# Fitting a nanobody to an acidic face of immunity protein 51

A surface crowded with carboxylates poses a chemical problem: these groups are well solvated, and a binder that covers them must compensate for the water it displaces. The site considered here, on immunity protein 51 of a polymorphic toxin system from Actinomycetes, combined many acidic residues with a few aromatic and aliphatic ones. All structures and binding outcomes below were predicted computationally, and none was measured.

Target sequence: MTIHLHDFDGEHSLTLDAGGLAADAAVVAAGHEPNGYFWEGLVRFAWPDIAEQVDFDSEAGMFCAIGSSSDLARLRMAVEAVITSPEAVRDIIARAEASGFEFDD

Starting nanobody: EVQLVESGGGLVQPGGSLRLSCAASGFRFSYRMMSWVRQAPGKGLEWIGRISSKGNTLYNPSLKSLVTISRDNSKNTLYLQMNSLRAEDTATYYCARGDGLPPRSGDIWGQGTTVTVSS

In silico complex, binder last:
Amino acid sequence: MTIHLHDFDGEHSLTLDAGGLAADAAVVAAGHEPNGYFWEGLVRFAWPDIAEQVDFDSEAGMFCAIGSSSDLARLRMAVEAVITSPEAVRDIIARAEASGFEFDD
Amino acid sequence: EVQLVESGGGLVQPGGSLRLSCAASGFRFSYRMMSWVRQAPGKGLEWIGRISSKGNTLYNPSLKSLVTISRDNSKNTLYLQMNSLRAEDTATYYCARGDGLPPRSGDIWGQGTTVTVSS
């Protein structure tokens, strides 16, 4: 399983294990590392409204967001769409770089 | 190079207060969840708390009344304010990038600063 929803003592989180994803090759071809920090940066750029509603706690091996169940459900849909679509990832990276956005990957 | 450097430790009397600092470099500090952890002599690691990039905090319930975590993103600095210190608060205090609570494990730690609470 690639995307996981958690409840640890009432704290809801969403995680994505980095590595082995369909879109990874597109990330690497664009000159980035497809690590948890990259995916966090992509969400911050492409879905700033969702990013505003969650707290990120990503690591190199894992993207992580903490928030309400409803916000995390919206985030899951966004993350699933990009990790399964190299085309979407290429487009987002190109727009982010054109605007000077830094992924911190 | 990613670095975290703690400072502000030292000797303090019981009932006293101390503010520790953690200077961060080599990464986008303003994006990162940050945490404080301590280790008393001869004991295991004890999680103190965390602070999100937005300033939202969570504390170890047993320490909640004694500590306050804050950050200044313009100075790339994390702080730990400790009040009403007791002898059992003697420890080496570490800042870390990330949070040690599951599902995360924290990835970069400082070398620590030592606080001694003694008469």

Residues were numbered sequentially along each chain, without an antibody numbering scheme. Each nanobody mutant was made from, and compared with, the best design so far, called the incumbent.

## R32W and D107T

The verdict on R32W with D107T was far worse predicted binding. Binder Arg32, in CDR1, had formed salt bridges with target Glu40 and Asp104 and rested against target Tyr37, to which Asp107 of CDR3 was hydrogen-bonded. The mutant could not be placed reliably on the target, and the effects of its two mutations could not be separated.

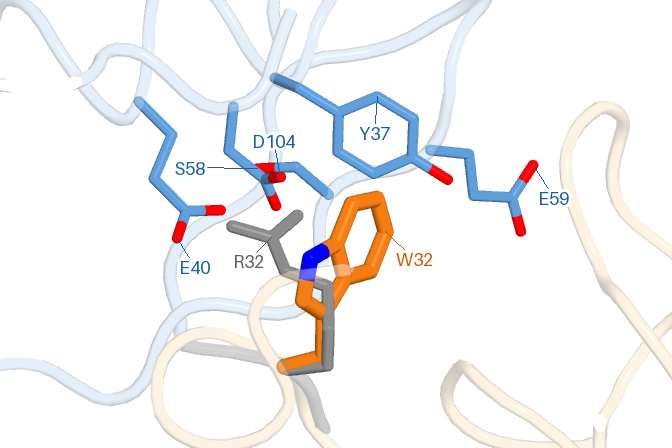
R32W, overlaid on the earlier pose, with the old side chain gray, the new one orange and target residues, including Tyr37, Glu40 and Asp104, blue. Only one of the repeated predictions is pictured each time, with dashes for its possible hydrogen bonds; the text counts only contacts that most of the models share.

## R104Y

With R104Y in place, the nanobody was predicted to bind worse. Arg104 of CDR3 had paired with target Glu11 and Asp57 while lying against Met62 and Cys64. Tyrosine found no lasting contact, and the backbone hydrogen bond from binder Asp99 to target Asp57 also disappeared.

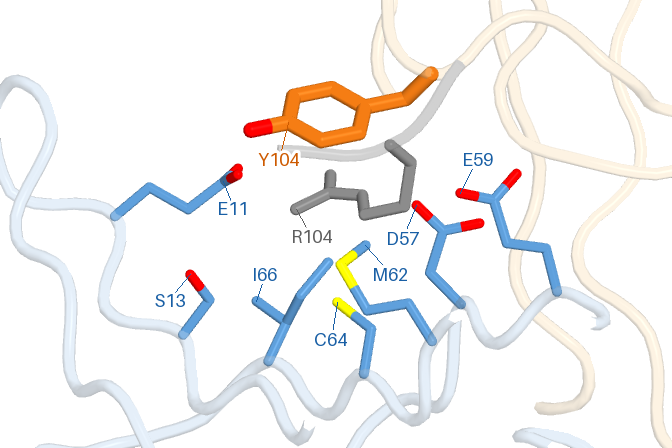
R104Y beside target Glu11, Asp57, Met62 and Cys64.

## R104H

As for R104H, modelled binding ended up about the same, and arginine was retained. Histidine gave up the salt bridges but hydrogen-bonded to target Asp57 and packed against Asp57, Glu59, Met62 and Cys64, which may have compensated.

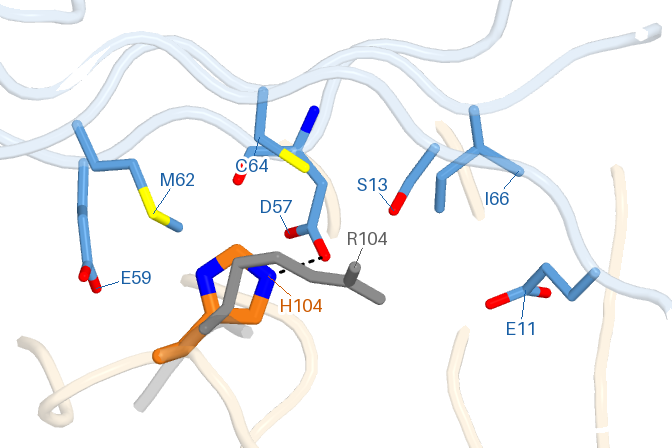
R104H beside target Asp57, Glu59, Met62 and Cys64.

## L58K

When introduced into CDR2, L58K improved predicted binding, and this mutant became the incumbent. Leucine had only grazed target Glu11, whereas lysine formed a salt bridge with it. A long, cationic side chain presumably suited this carboxylate better than a hydrocarbon did.

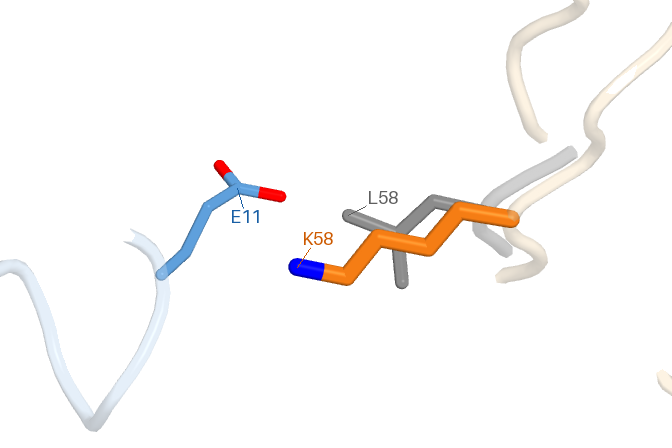
L58K beside target Glu11.

## D107T

Engineered into the incumbent, D107T preserved predicted binding and was not carried forward. The hydrogen bond to target Tyr37 was lost, while target Glu59 gained packing from binder Arg104 and a backbone hydrogen bond from binder Gly106. This tolerance pointed to R32W as the likelier cause of the earlier double mutant's decline.

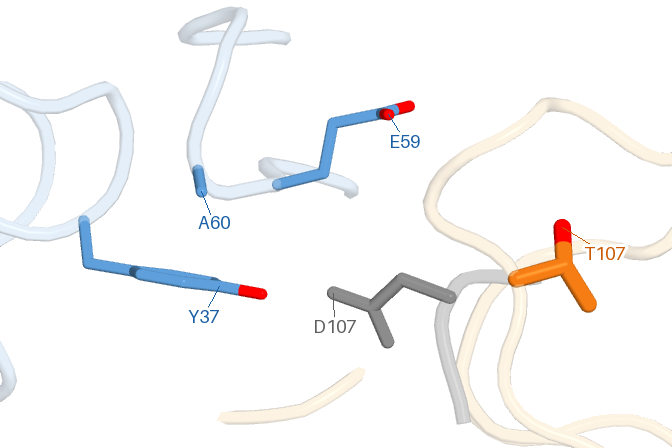
D107T beside target Tyr37, Glu59 and Ala60.

## R104D

For R104D, the prediction was worse binding. In this incumbent, binder Arg104 formed salt bridges with target Asp57 and Glu59 and hydrogen-bonded to the Asp57 backbone. Aspartate held no stable contact, probably being too short and repelled by these acids, although binder Asp99 gained packing against target Asp57.

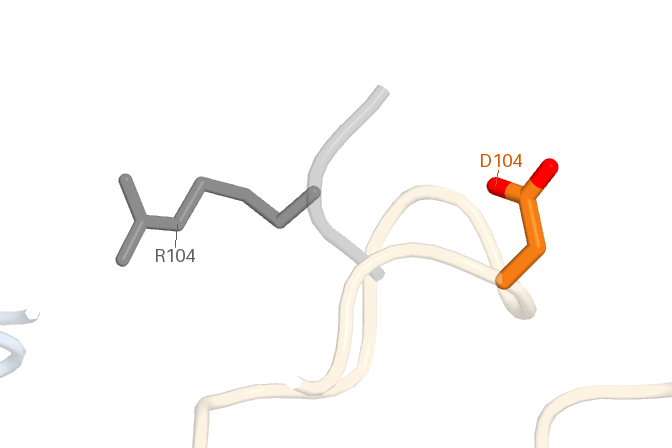
R104D, with the old binder overlaid on the new pose and no target residue near enough to draw.

## R50A

With R50A in place, computed binding was far worse. Truncating this CDR2 arginine removed its salt bridge to target Glu11, and binder Asp99 lost its backbone hydrogen bond to target Asp57. Binder Lys58 apparently could not substitute for Arg50, despite sharing its acidic partner.

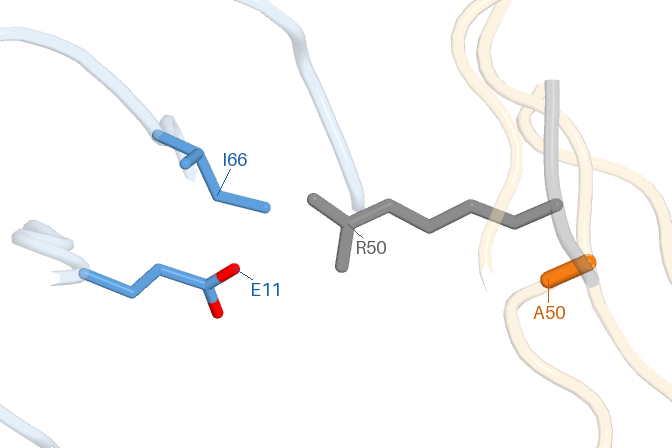
R50A beside target Glu11 and Ile66.

## R104H in the Lys58 background

As for R104H in the presence of binder Lys58, predicted binding ended up worse. Histidine hydrogen-bonded to target Asp57 and packed against Asp57 and Cys64, but lacked arginine's salt bridges to Asp57 and Glu59. Its packing was less extensive than in the earlier histidine mutant, perhaps explaining why a previously neutral mutation now carried a cost.

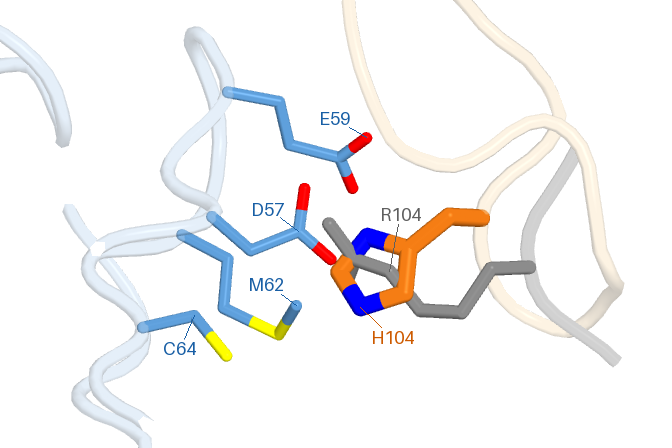
R104H beside target Asp57, Glu59, Met62 and Cys64.

## F27R and Y31S

Introduced together into CDR1, F27R and Y31S impaired predicted binding. Position 27 stayed peripheral, brushing target Phe103 instead of Asp104. Binder Ser31 kept the backbone hydrogen bond to target Arg44 but lost tyrosine's packing against Arg44 and Asp104, while binder Lys54 gained a hydrogen bond to the target Glu52 backbone. The lost packing may have mattered, but neither mutation was tested alone.

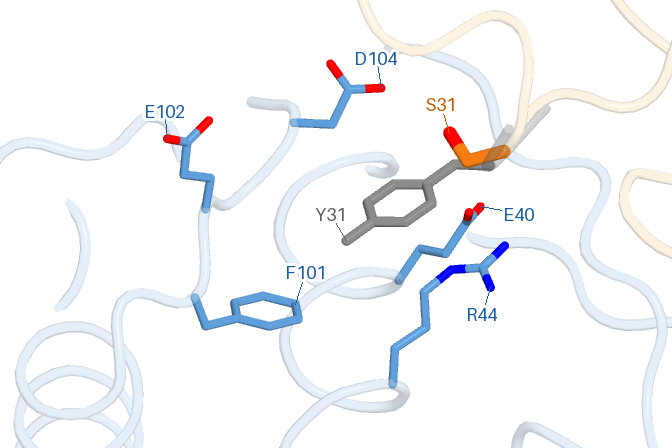
Y31S beside target Glu40, Arg44 and Asp104.

## D99E

Built into the incumbent, D99E loosened modelled binding. Asp99 of CDR3 had made a backbone hydrogen bond to target Asp57 despite their like charges. Glutamate lost that bond and stayed near the carboxylate, presumably leaving the repulsion uncompensated.

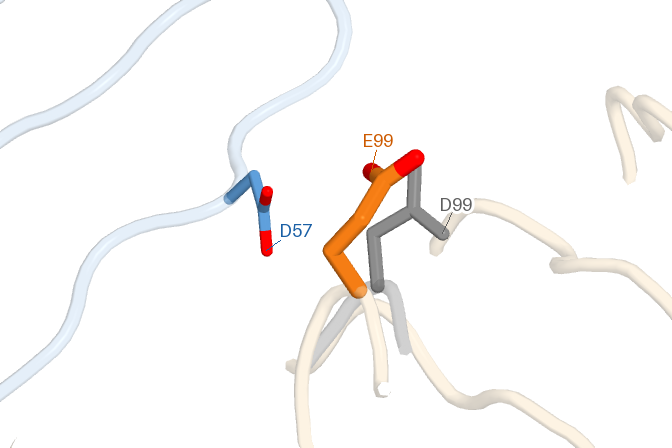
D99E beside target Asp57.

## R32L

The verdict on R32L was far worse predicted binding. Leucine still lay against target Tyr37 but could not pair with Glu40 or Asp104, and binder Tyr31 lost its packing against target Asp104. Arginine's value here therefore seemed to lie largely in its charged group.

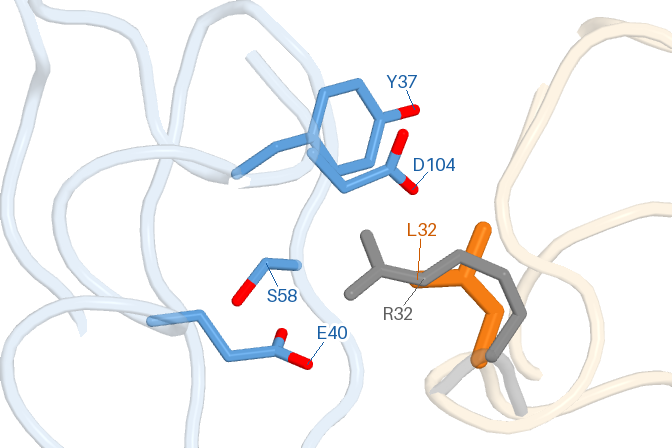
R32L beside target Tyr37, Glu40 and Asp104.

## Y31L

With Y31L in place, the nanobody was predicted to bind better and became the incumbent. Leucine kept the packing against target Asp104 but gave up the contacts with Arg44, and binder Lys54 gained a hydrogen bond to the target Glu52 backbone. That bond had also appeared in the poorer F27R/Y31S mutant, so the contacts did not readily explain the gain.

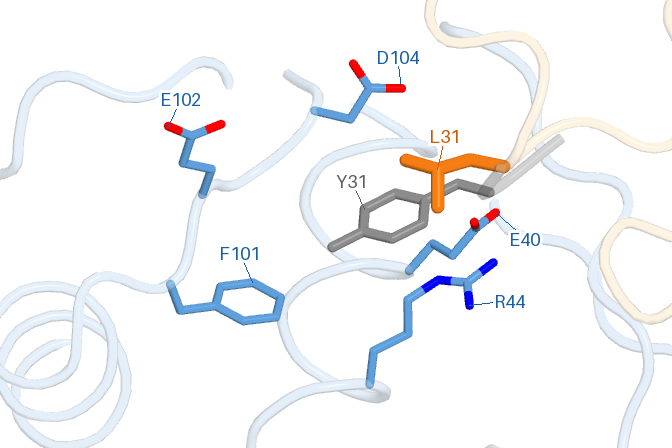
Y31L beside target Glu40, Arg44 and Asp104.

## S53Y and R104G

As for S53Y with R104G, computed binding ended up far worse. In CDR2, Tyr53 packed against target Phe56, where serine had only skimmed target Arg44, while binder Gly104 forfeited the salt bridge to target Asp57. The nanobody shifted, and its Lys54 and Asn56 lost packing against target Glu52 and Asp55, respectively. Either mutation could have contributed.

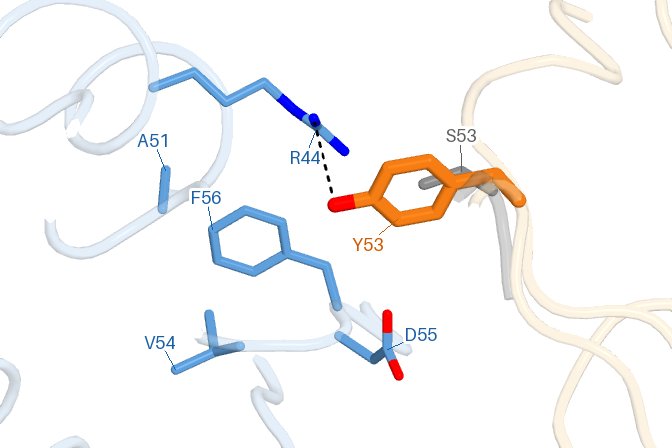
S53Y beside target Arg44, Asp55 and Phe56.

## N56R and D99G

When introduced together, N56R and D99G improved predicted binding, and both were carried forward. Asn56 of CDR2 had hydrogen-bonded to target Asp55; arginine formed a salt bridge there and hydrogen-bonded to the backbone of target Glu52 and Val54, replacing binder Lys54 at the Glu52 backbone. Binder Gly99 lost the backbone hydrogen bond to target Asp57 but removed a negative charge near target Glu11 and Asp57, and binder Arg104 gained packing against target Met62. Added attraction, relieved repulsion or both may have been responsible.

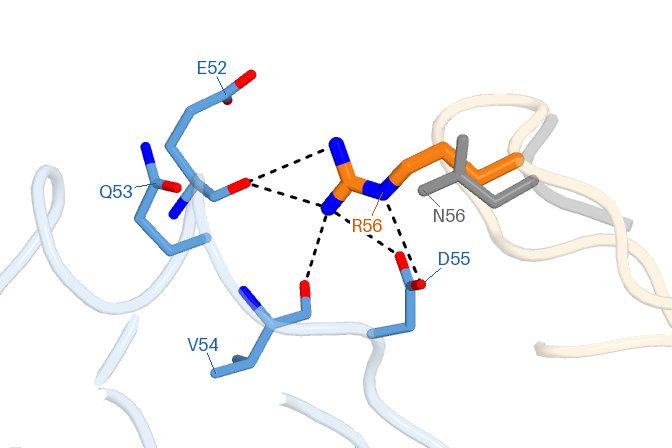
N56R beside target Glu52, Val54 and Asp55.

## R56S

Engineered into this incumbent, R56S left predicted binding about unchanged, and arginine stayed. Serine offered only a hydrogen bond to target Asp55, while binder Lys54 regained the target Glu52 backbone. The salt bridge thus seemed dispensable, hinting, without proof, that D99G had contributed to the preceding gain.

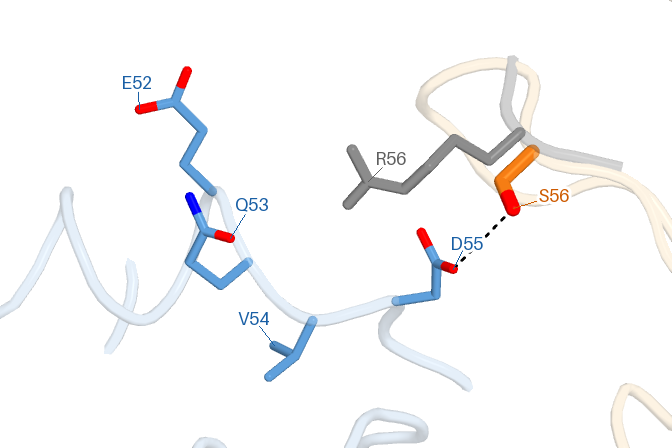
R56S beside target Glu52, Val54 and Asp55.

## R32L and R97W

For R32L with R97W, the prediction was far worse binding. Binder Arg32 had paired with target Glu40 and Asp104, whereas Arg97 of CDR3 had scarcely reached target Tyr37. No dependable complex emerged for the mutant. Because R32L alone had already been very costly, the tryptophan's effect remained unknown.

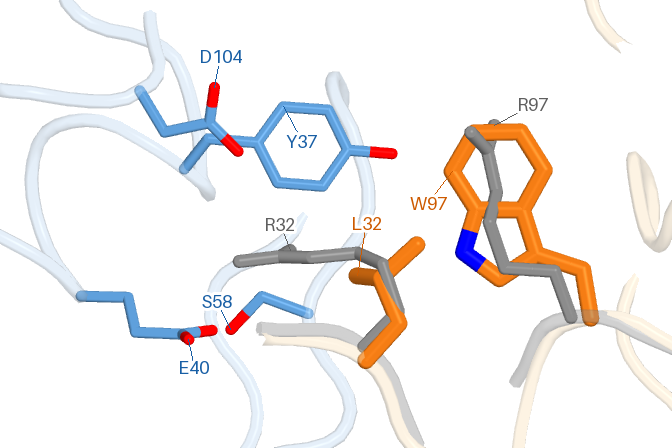
R32L and R97W with target Tyr37, Glu40 and Asp104.

## P103W

With P103W in place, the nanobody was expected to bind about as well as before, so proline was retained. This CDR3 tryptophan kept the packing against target Phe8 and extended it to Glu11. Binder Leu101 also met target Ile66, and binder Asp107 hydrogen-bonded to target Tyr37. Why these added contacts brought no benefit was unclear.

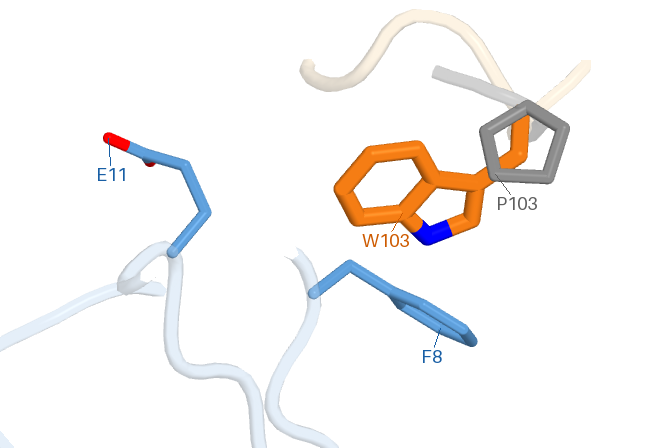
P103W beside target Phe8 and Glu11.

## The design carrying Y31L, N56R, L58K and D99G

The best design carried Y31L, N56R, L58K and D99G. It was predicted to bind far better than the starting nanobody, with a confidently modelled interface.

Final sequence: EVQLVESGGGLVQPGGSLRLSCAASGFRFSLRMMSWVRQAPGKGLEWIGRISSKGRTKYNPSLKSLVTISRDNSKNTLYLQMNSLRAEDTATYYCARGGGLPPRSGDIWGQGTTVTVSS

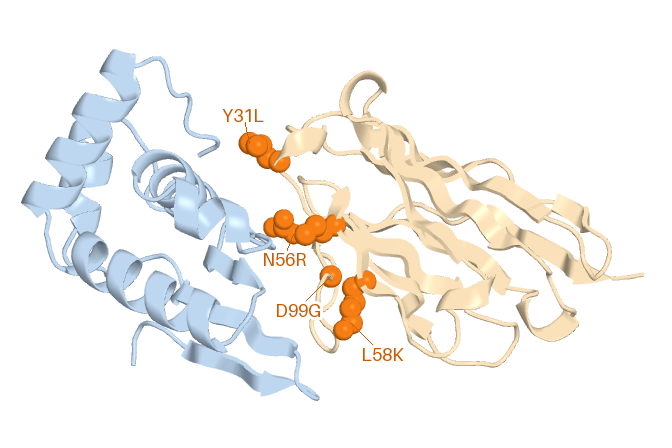
The final complex, with the target pale blue, the binder pale orange and side chains that differ from the start as orange spheres.

Overall, the predictions favored a binder that met the target's carboxylates with well-placed cations. The clearest requirements were binder Arg32 against target Glu40 and Asp104, and binder Arg50 against target Glu11, supported by binder Lys58. Arginine was also the most dependable choice at binder position 104, facing target Asp57 and Glu59; histidine matched it only in the starting background.

Elsewhere on the binder, the models preferred leucine to tyrosine at position 31, accepted arginine or serine at 56 opposite target Asp55, and favored glycine at 99, at least when introduced with Arg56. They argued against replacing the key arginines with neutral side chains and against introducing aspartate at 104 or glutamate at 99, and they offered no reward for aromatic bulk at 103.